Biochemist: A tyrosine, followed by a second on the same strand, stands out at this site on coenzyme PQQ synthesis protein D (PqqD) from Halomonas.

The target sequence is: MSNPLLENTALLVRTPNLIAADLDGELVMMDAQAGCYYGISGVGTRAFELLETPISIDGLVEIITHEYEVGPETCRREMQAFVQALMENGLVRPVSQ

The starting minibinder, 73 residues long, is: SNSGKKNGFELDPVPPPNPELARLLIRDAELERQKREVGRPDAEIERQLRETKRKIRELFRKLLREYERRMAQ

Backbone model:
């Protein structure tokens, strides 16, 4: 049984201690604890910037569809997949308490 | 694993740590901090940022290409 608040309305935030360089809309970053590097581009770069402060998937979709020419349903599906990948790699976490 | 996850965030980890890339990323962060503290355009800071970012892009793409080659066996 899934908790709807943890899916689209749950607040998420970037994992602390990530070092990132913005290369004109492409992002290269390092997770010092895992020793891994990651590249993000396009809409994903903007979404990751927004995750510097707590925001939900619904919040991300609202901002992105306002800033980019993308349909709301497409944006939500792509954002859900993107955020899930970020969480699986420890780059984003739910806001606890 | 699934090969169909190419949605604007590609998880292209470069598993071996690379001290040079780490150093460049830290340098970029420091220069960006200095830029914010100055609060106005500064030609030397901008020059150093451009050079640092160019080196990051080049090194990251080289490391990613090497990683992809290793994954292909």
């Amino acid at each position: 049984m899934s908790n709807p608040l943890l899916e689209n309305t749950a607040l998420l935030v970037r994992t602390p201690n990530l070092i990132a360089a913005d290369l004109d809309g492409e992002l290269v970053m390092m997770d010092a604890q895992a020793g891994c590097y990651y590249g993000i581009s396009g809409v994903g770069t903007r979404a990751f910037e927004l995750l510097e402060t707590p925001i939900s998937i619904d919040g991300l979709v609202e901002i992105i569809t306002h800033e980019y020419e993308v349909g709301p349903e497409t944006c939500r599906r792509e954002m859900q997949a993107f955020v899930q990948a970020l969480m699986e790699n420890g780059l984003v976490r739910p806001v606890s308490q | 694993s699934n090969s169909g996850k190419k949605n604007g965030f590609e998880l292209d980890p470069v598993p071996p740590p690379n001290p040079e890339l780490a150093r460049l990323l830290i340098r970029d962060a420091e220069l960006e901090r200095q830029k914010r503290e100055v609060g106005r355009p500064d030609a030397e800071i901008e020059r150093q940022l451009r050079e640092t970012k160019r080196k990051i892009r080049e090194l990251f793409r080289k490391l990613l290409r090497e990683y992809e080659r290793r994954m292909a066996q």

How do they meet?

Structural biologist: That tyrosine, target Tyr37, lies against the binder's short strand and first helix. The second helix covers target Leu23 and Val28, and a loop reaches target Phe82. Every structure and effect on binding here comes from computation, with no experiment behind it. Each mutant is compared with the parent, the best design so far.

Biochemist: What does F9L do in that binder loop?

Structural biologist: It leaves predicted binding about level. Phe9 touches target Phe82, while leucine also meets Val43, Glu78 and Met79. The wider contact brings no advantage, so the parent stays.

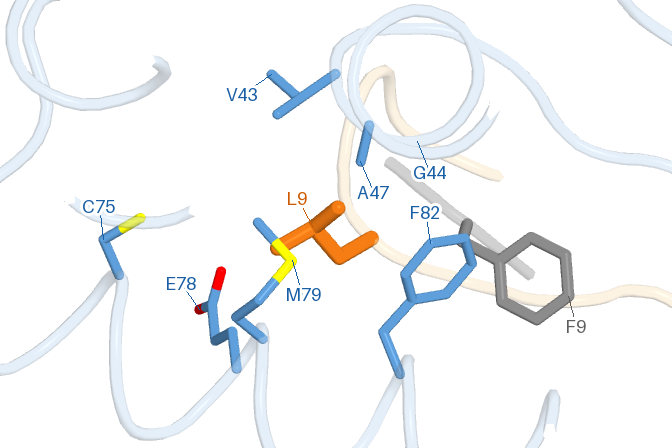
F9L, with the old binder overlaid on the new pose, shows the old side chain in gray, the new in orange and target residues including Val43 and Phe82 in blue. In every panel, a dashed line is a polar contact in that particular model; a bond that most other predictions lack is treated as absent in the text.

Biochemist: And P16E, in the loop after the binder's strand?

Structural biologist: That is a large predicted gain. Proline only grazes target Tyr37, and glutamate only grazes Gly35 and Tyr37, so local contacts don't explain it. Elsewhere, binder Leu25 and Ile26 now reach target Met30. Perhaps removing the rigid proline lets the first helix settle closer. This mutant becomes the parent.

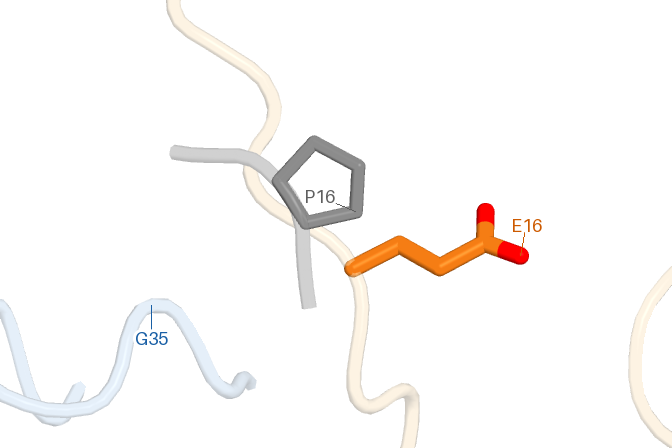
P16E is shown beside target Gly35.

Biochemist: How does F60E fare in the second helix?

Structural biologist: It brings a large predicted loss. Phe60 lies across target Val28, Tyr37, Tyr38 and Gly39. Glutamate keeps only Val28 and sits near target Glu26, probably adding repulsion to the lost packing. Binder Gly8 also loses its backbone hydrogen bond to target Val43, and a new salt bridge from binder Arg57 to target Asp24 fails to compensate.

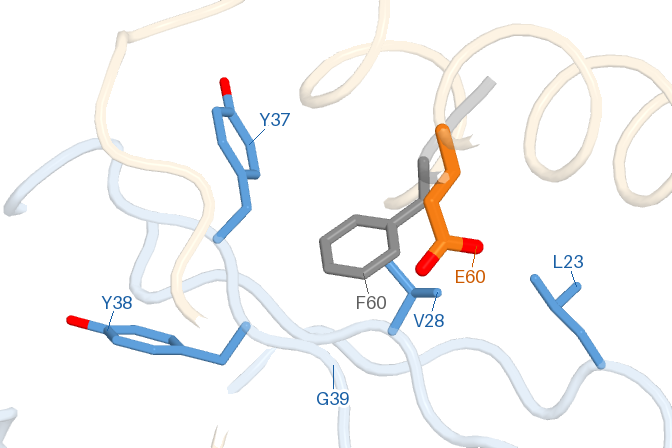
F60E is shown with target Val28, Tyr37, Tyr38 and Gly39.

Biochemist: What about A22D in the first helix?

Structural biologist: Predicted binding hardly moves. Aspartate keeps alanine's contact with target Met30 and adds packing and a hydrogen bond to Tyr37, while binder Ile26 leaves Met30. The cost of stripping water from a carboxylate may offset the new bond. Alanine stays.

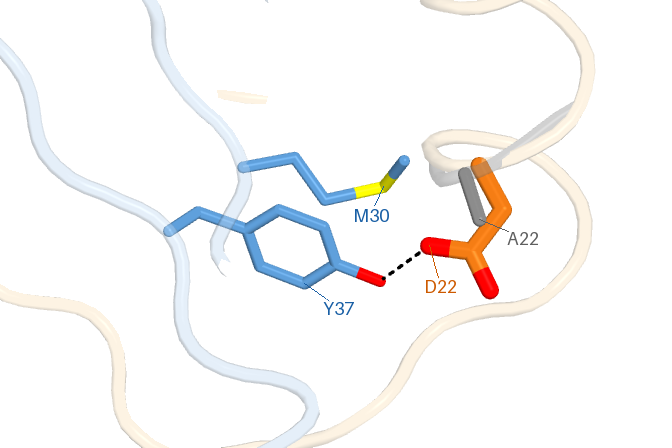
A22D appears with target Met30 and Tyr37.

Biochemist: What comes of V14I in the binder's strand?

Structural biologist: The swap is predicted to be neutral. Both residues hydrogen-bond to target Tyr37 backbone to backbone, a pairing that needs no extra methyl group.

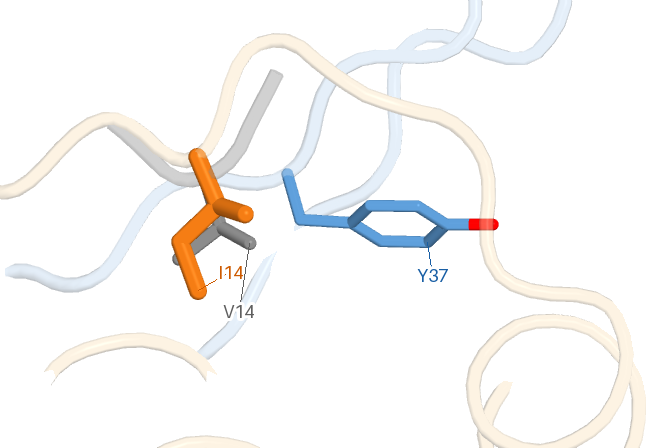
V14I is drawn next to target Tyr37.

Biochemist: And D28L, in the first helix?

Structural biologist: There the result is a predicted loss. Aspartate and leucine both rest against target Ala21, so the contacts offer no clear cause. The greasier side chain finds no additional partner.

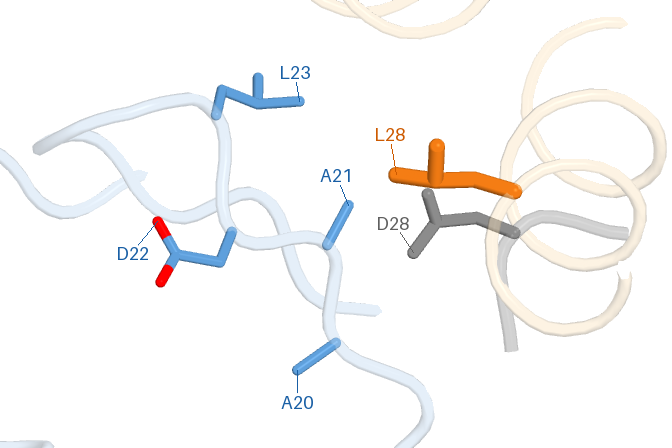
D28L is shown near target Ala20, Ala21, Asp22 and Leu23.

Biochemist: What happens with P13I in the strand?

Structural biologist: It gives a predicted gain. Isoleucine leans on target Tyr38, as proline does, so the partner is unchanged. A plausible reason is that a beta-branched residue suits a strand better than proline while offering the ring a nonpolar surface. The parent now carries P13I and P16E.

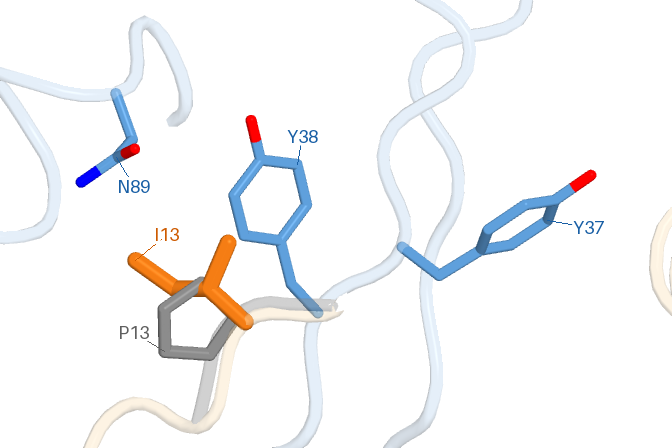
P13I appears with target Tyr37, Tyr38 and Asn89.

Biochemist: How does R57K in the second helix compare with that parent?

Structural biologist: The two come out about even in the prediction. Arginine touches target Leu23, hydrogen-bonds to its backbone and forms a salt bridge with target Glu26. Lysine retains only the packing, suggesting that those polar links add little net benefit.

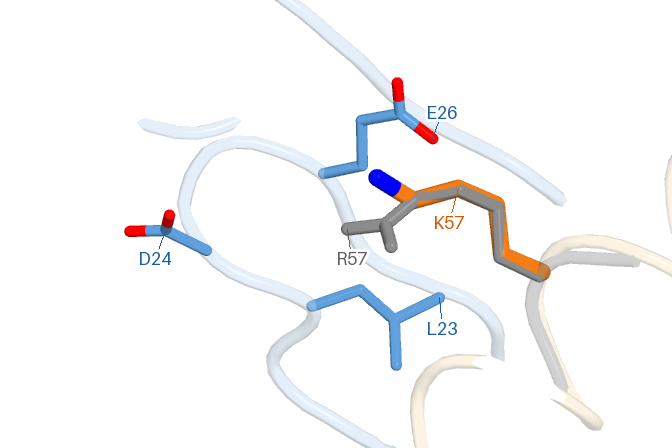
R57K is shown with target Leu23, Asp24 and Glu26.

Biochemist: Back in the first helix, what does D28N do?

Structural biologist: No real change is predicted. Asparagine still meets target Ala21, although binder Gly8 loses its backbone bond to target Val43. Set beside the leucine mutant, this suggests that a small polar residue suits the position, charged or not.

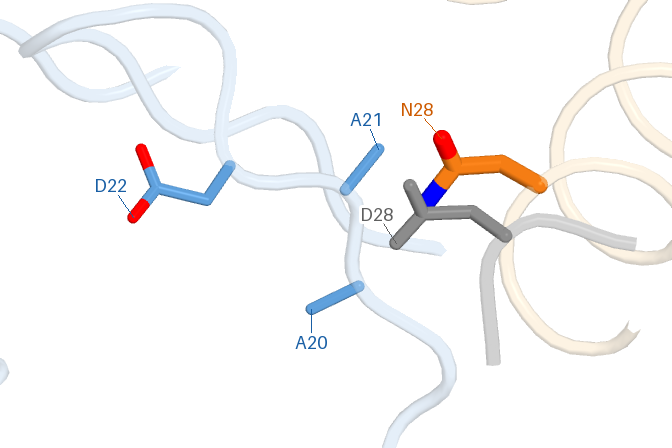
D28N is drawn beside target Ala20, Ala21 and Asp22.

Biochemist: And A22R, on the same helix?

Structural biologist: Predicted binding holds steady. Arginine contacts target Met30 just as alanine does. With either charge tolerated, this position seems undemanding.

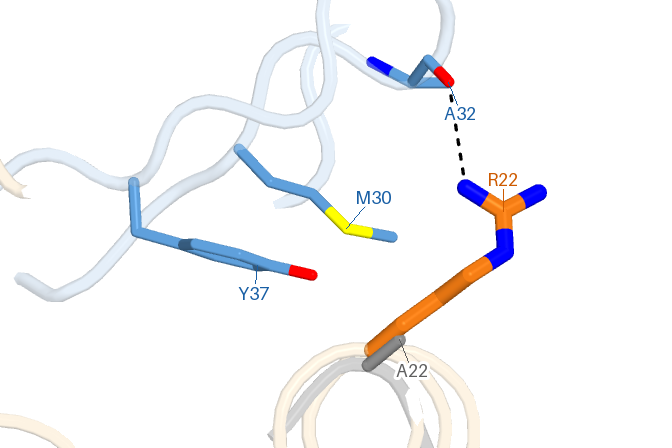
A22R appears with target Met30, Ala32 and Tyr37.

Biochemist: What is the effect of the loop swap F9V?

Structural biologist: Neither a gain nor a loss is predicted. In this parent, Phe9 reaches target Val43, Glu78, Met79 and Phe82, and valine reaches them all too. As with leucine, a smaller hydrophobic residue appears sufficient for this helical patch.

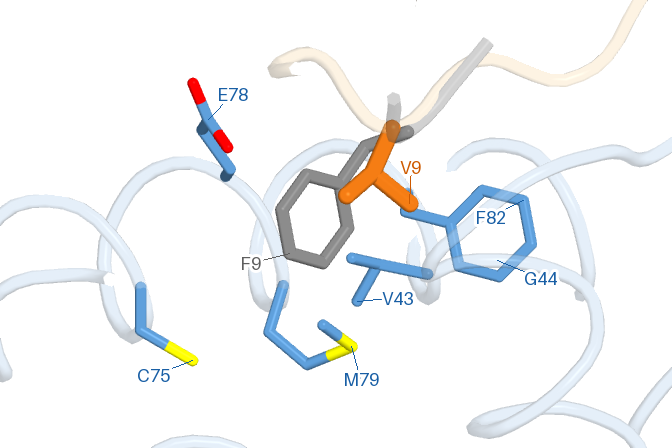
F9V is shown among target Val43, Glu78, Met79 and Phe82.

Biochemist: What about F60L in the second helix?

Structural biologist: A large predicted loss follows. Leucine holds on to target Val28 but gives up Tyr37, Tyr38 and Gly39, and binder Leu11 slips off target Asn89. Since leucine is uncharged, repulsion cannot be the whole story at this position. The ring's reach probably matters.

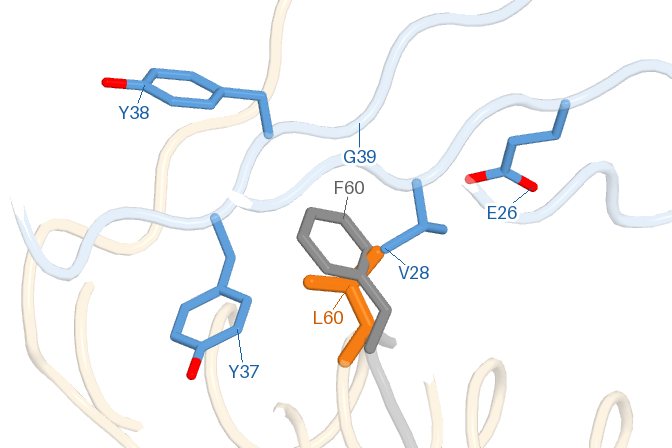
F60L is drawn with target Val28, Tyr37, Tyr38 and Gly39.

Biochemist: And F60I?

Structural biologist: This too is a large predicted loss. Of the ring's partners, only target Val28 remains. Binder Leu11, Asp12 and Ile56 also lose their packing against target Asn89, Gly39 and Val28, respectively. Glycine leaves a strand's backbone uncovered, and a flat ring can likely lie over target Gly39 in a way these branched chains cannot.

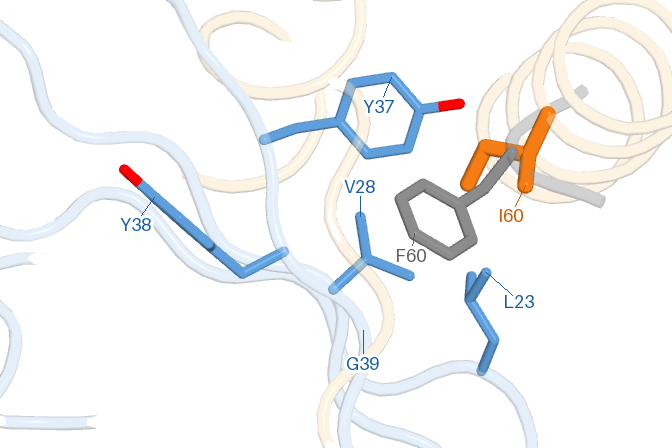
F60I appears with target Leu23, Val28, Tyr37, Tyr38 and Gly39.

Biochemist: How does the L25M mutant do, in the first helix?

Structural biologist: Its predicted binding roughly matches the parent's. Leucine touches target Val28, Met30 and Tyr37. Methionine drops Tyr37 but spreads to Ile19, Ala20, Ala21 and Met29. The backbone of binder Ala22 gains a hydrogen bond to target Tyr37, while binder Gly8 loses its bond to target Val43. These trades may simply cancel, and leucine stays.

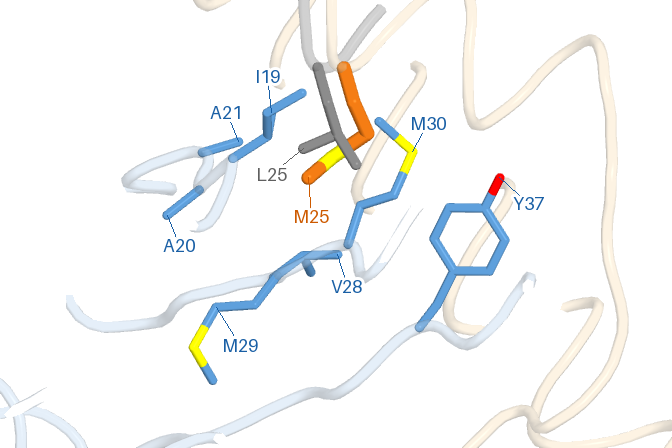
L25M is shown with target residues including Ile19, Val28, Met30 and Tyr37.

Biochemist: What does P15V do, just past the binder's strand?

Structural biologist: It produces a predicted loss. Proline only brushes target Gly35 and Cys36, whereas valine sits against Cys36 and binder Asn18 gains packing with target Tyr37. Those additions don't account for a loss. This proline may hold the loop in a useful shape, unlike its former neighbours at 13 and 16.

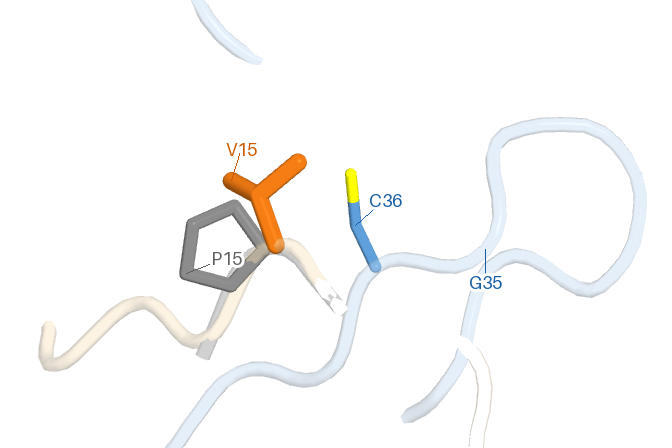
P15V is drawn beside target Gly35 and Cys36.

Biochemist: And K53Q, in the second helix?

Structural biologist: The prediction is essentially unchanged. Glutamine stays against target Leu23 but lacks lysine's hydrogen bond to the backbone of target Asp22. Binder Phe9 and Ile56 also lose touch with target Phe82 and Leu23, respectively. That hydrogen bond looks dispensable.

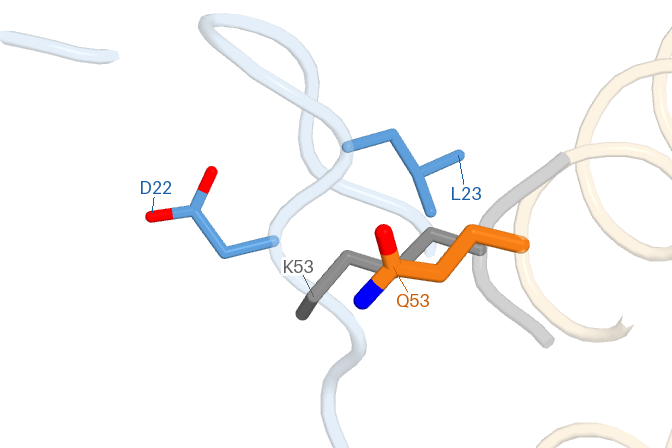
K53Q appears with target Asp22 and Leu23.

Biochemist: What about R57N, a turn further along?

Structural biologist: It makes little predicted difference. Like lysine, asparagine keeps the packing with target Leu23 while giving up arginine's hydrogen bond and its salt bridge to target Glu26. Water may satisfy those groups about as well.

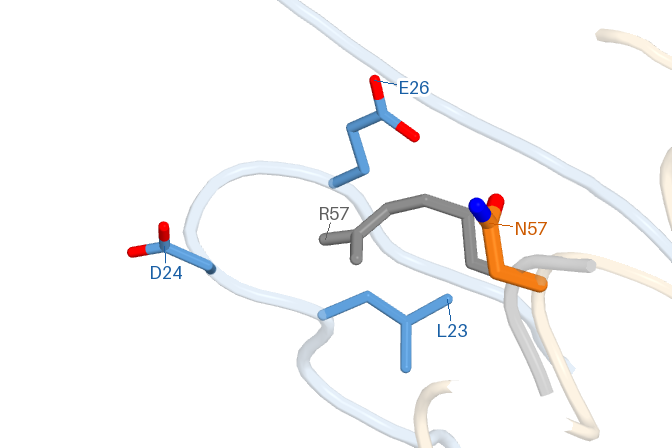
R57N is shown near target Leu23, Asp24 and Glu26.

Biochemist: How does V14K fare in the strand?

Structural biologist: The predicted loss is large. The backbone bond to target Tyr37 survives, binder Asn18 gains packing against that tyrosine, and binder Leu11 leaves target Asn89. These shifts hardly explain so big a drop. Lysine may support the strand less well than a beta-branched residue, or place a charge where nonpolar surface fits better.

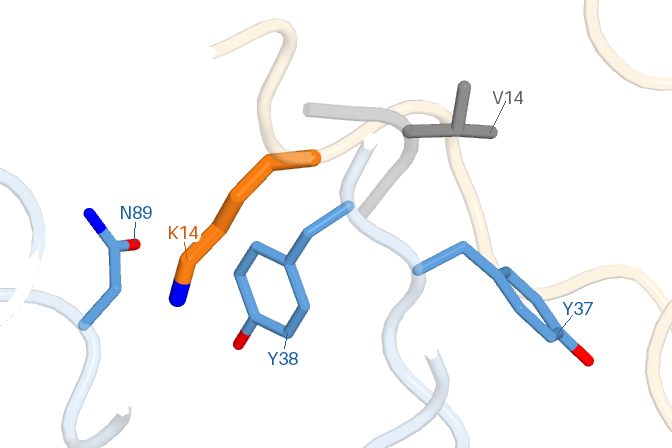
V14K is drawn with target Tyr37, Tyr38 and Asn89.

Biochemist: And V14I, now that the parent has Ile13 next door?

Structural biologist: Once again, no appreciable change is predicted. Isoleucine preserves valine's backbone bond to target Tyr37, and its tolerance fits a preference for nonpolar, beta-branched residues here. Valine stays.

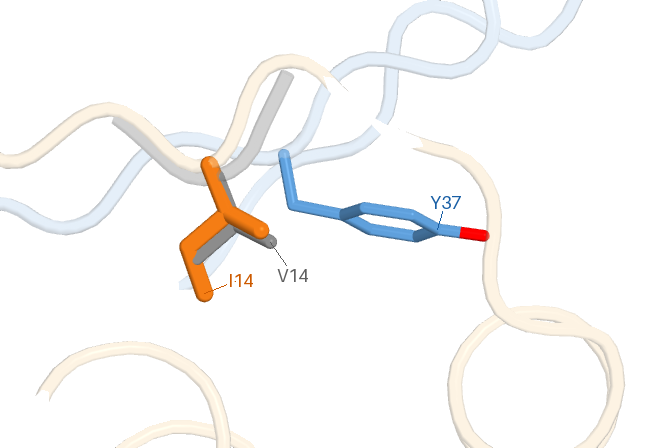
V14I appears beside target Tyr37.

Biochemist: Which design is best overall?

Structural biologist: The one carrying P13I and P16E, which shows a large predicted gain over the start and has a confidently modelled interface.

Its sequence is: SNSGKKNGFELDIVPEPNPELARLLIRDAELERQKREVGRPDAEIERQLRETKRKIRELFRKLLREYERRMAQ

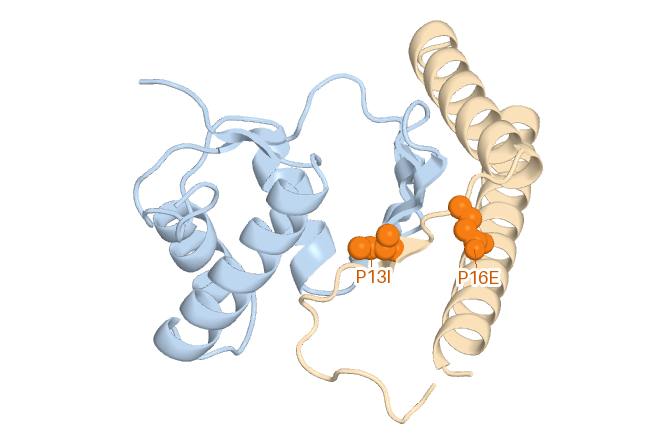
The whole final complex has the target in pale blue and the binder in pale orange, with the P13I and P16E side chains as orange spheres.

Biochemist: So what does this target want from a binder?

Structural biologist: The predictions favor a binder strand paired with the target's, through backbone bonds from binder Asp12 and Val14 to target Gly39 and Tyr37. They prefer isoleucine to proline at binder position 13, against target Tyr38, and accept valine or isoleucine at 14. In the following loop they favor proline at 15 and glutamate at 16, though the benefit at 16 could come from either adding glutamate or removing proline.

On the helices, they favor phenylalanine at 60, spanning target Val28 and the stretch from Tyr37 to Gly39. Leucine or methionine at binder position 25 covers target Val28 and Met30, and a small polar residue suits binder position 28. Binder Leu11 sits among target Tyr38, Ile40 and Leu86, but no swap tests it. There is more freedom at binder position 9, among hydrophobic residues, and at 22, 53 and 57, which accept the polar replacements tried.

The changes to avoid, by these predictions, are an aliphatic or acidic residue at 60 and lysine at 14, followed by valine at 15 and leucine at 28. Extra contacts alone are a poor guide on this surface, where the predictions favor keeping the aromatic ring in place and giving the paired strand nonpolar, beta-branched side chains at 13 and 14.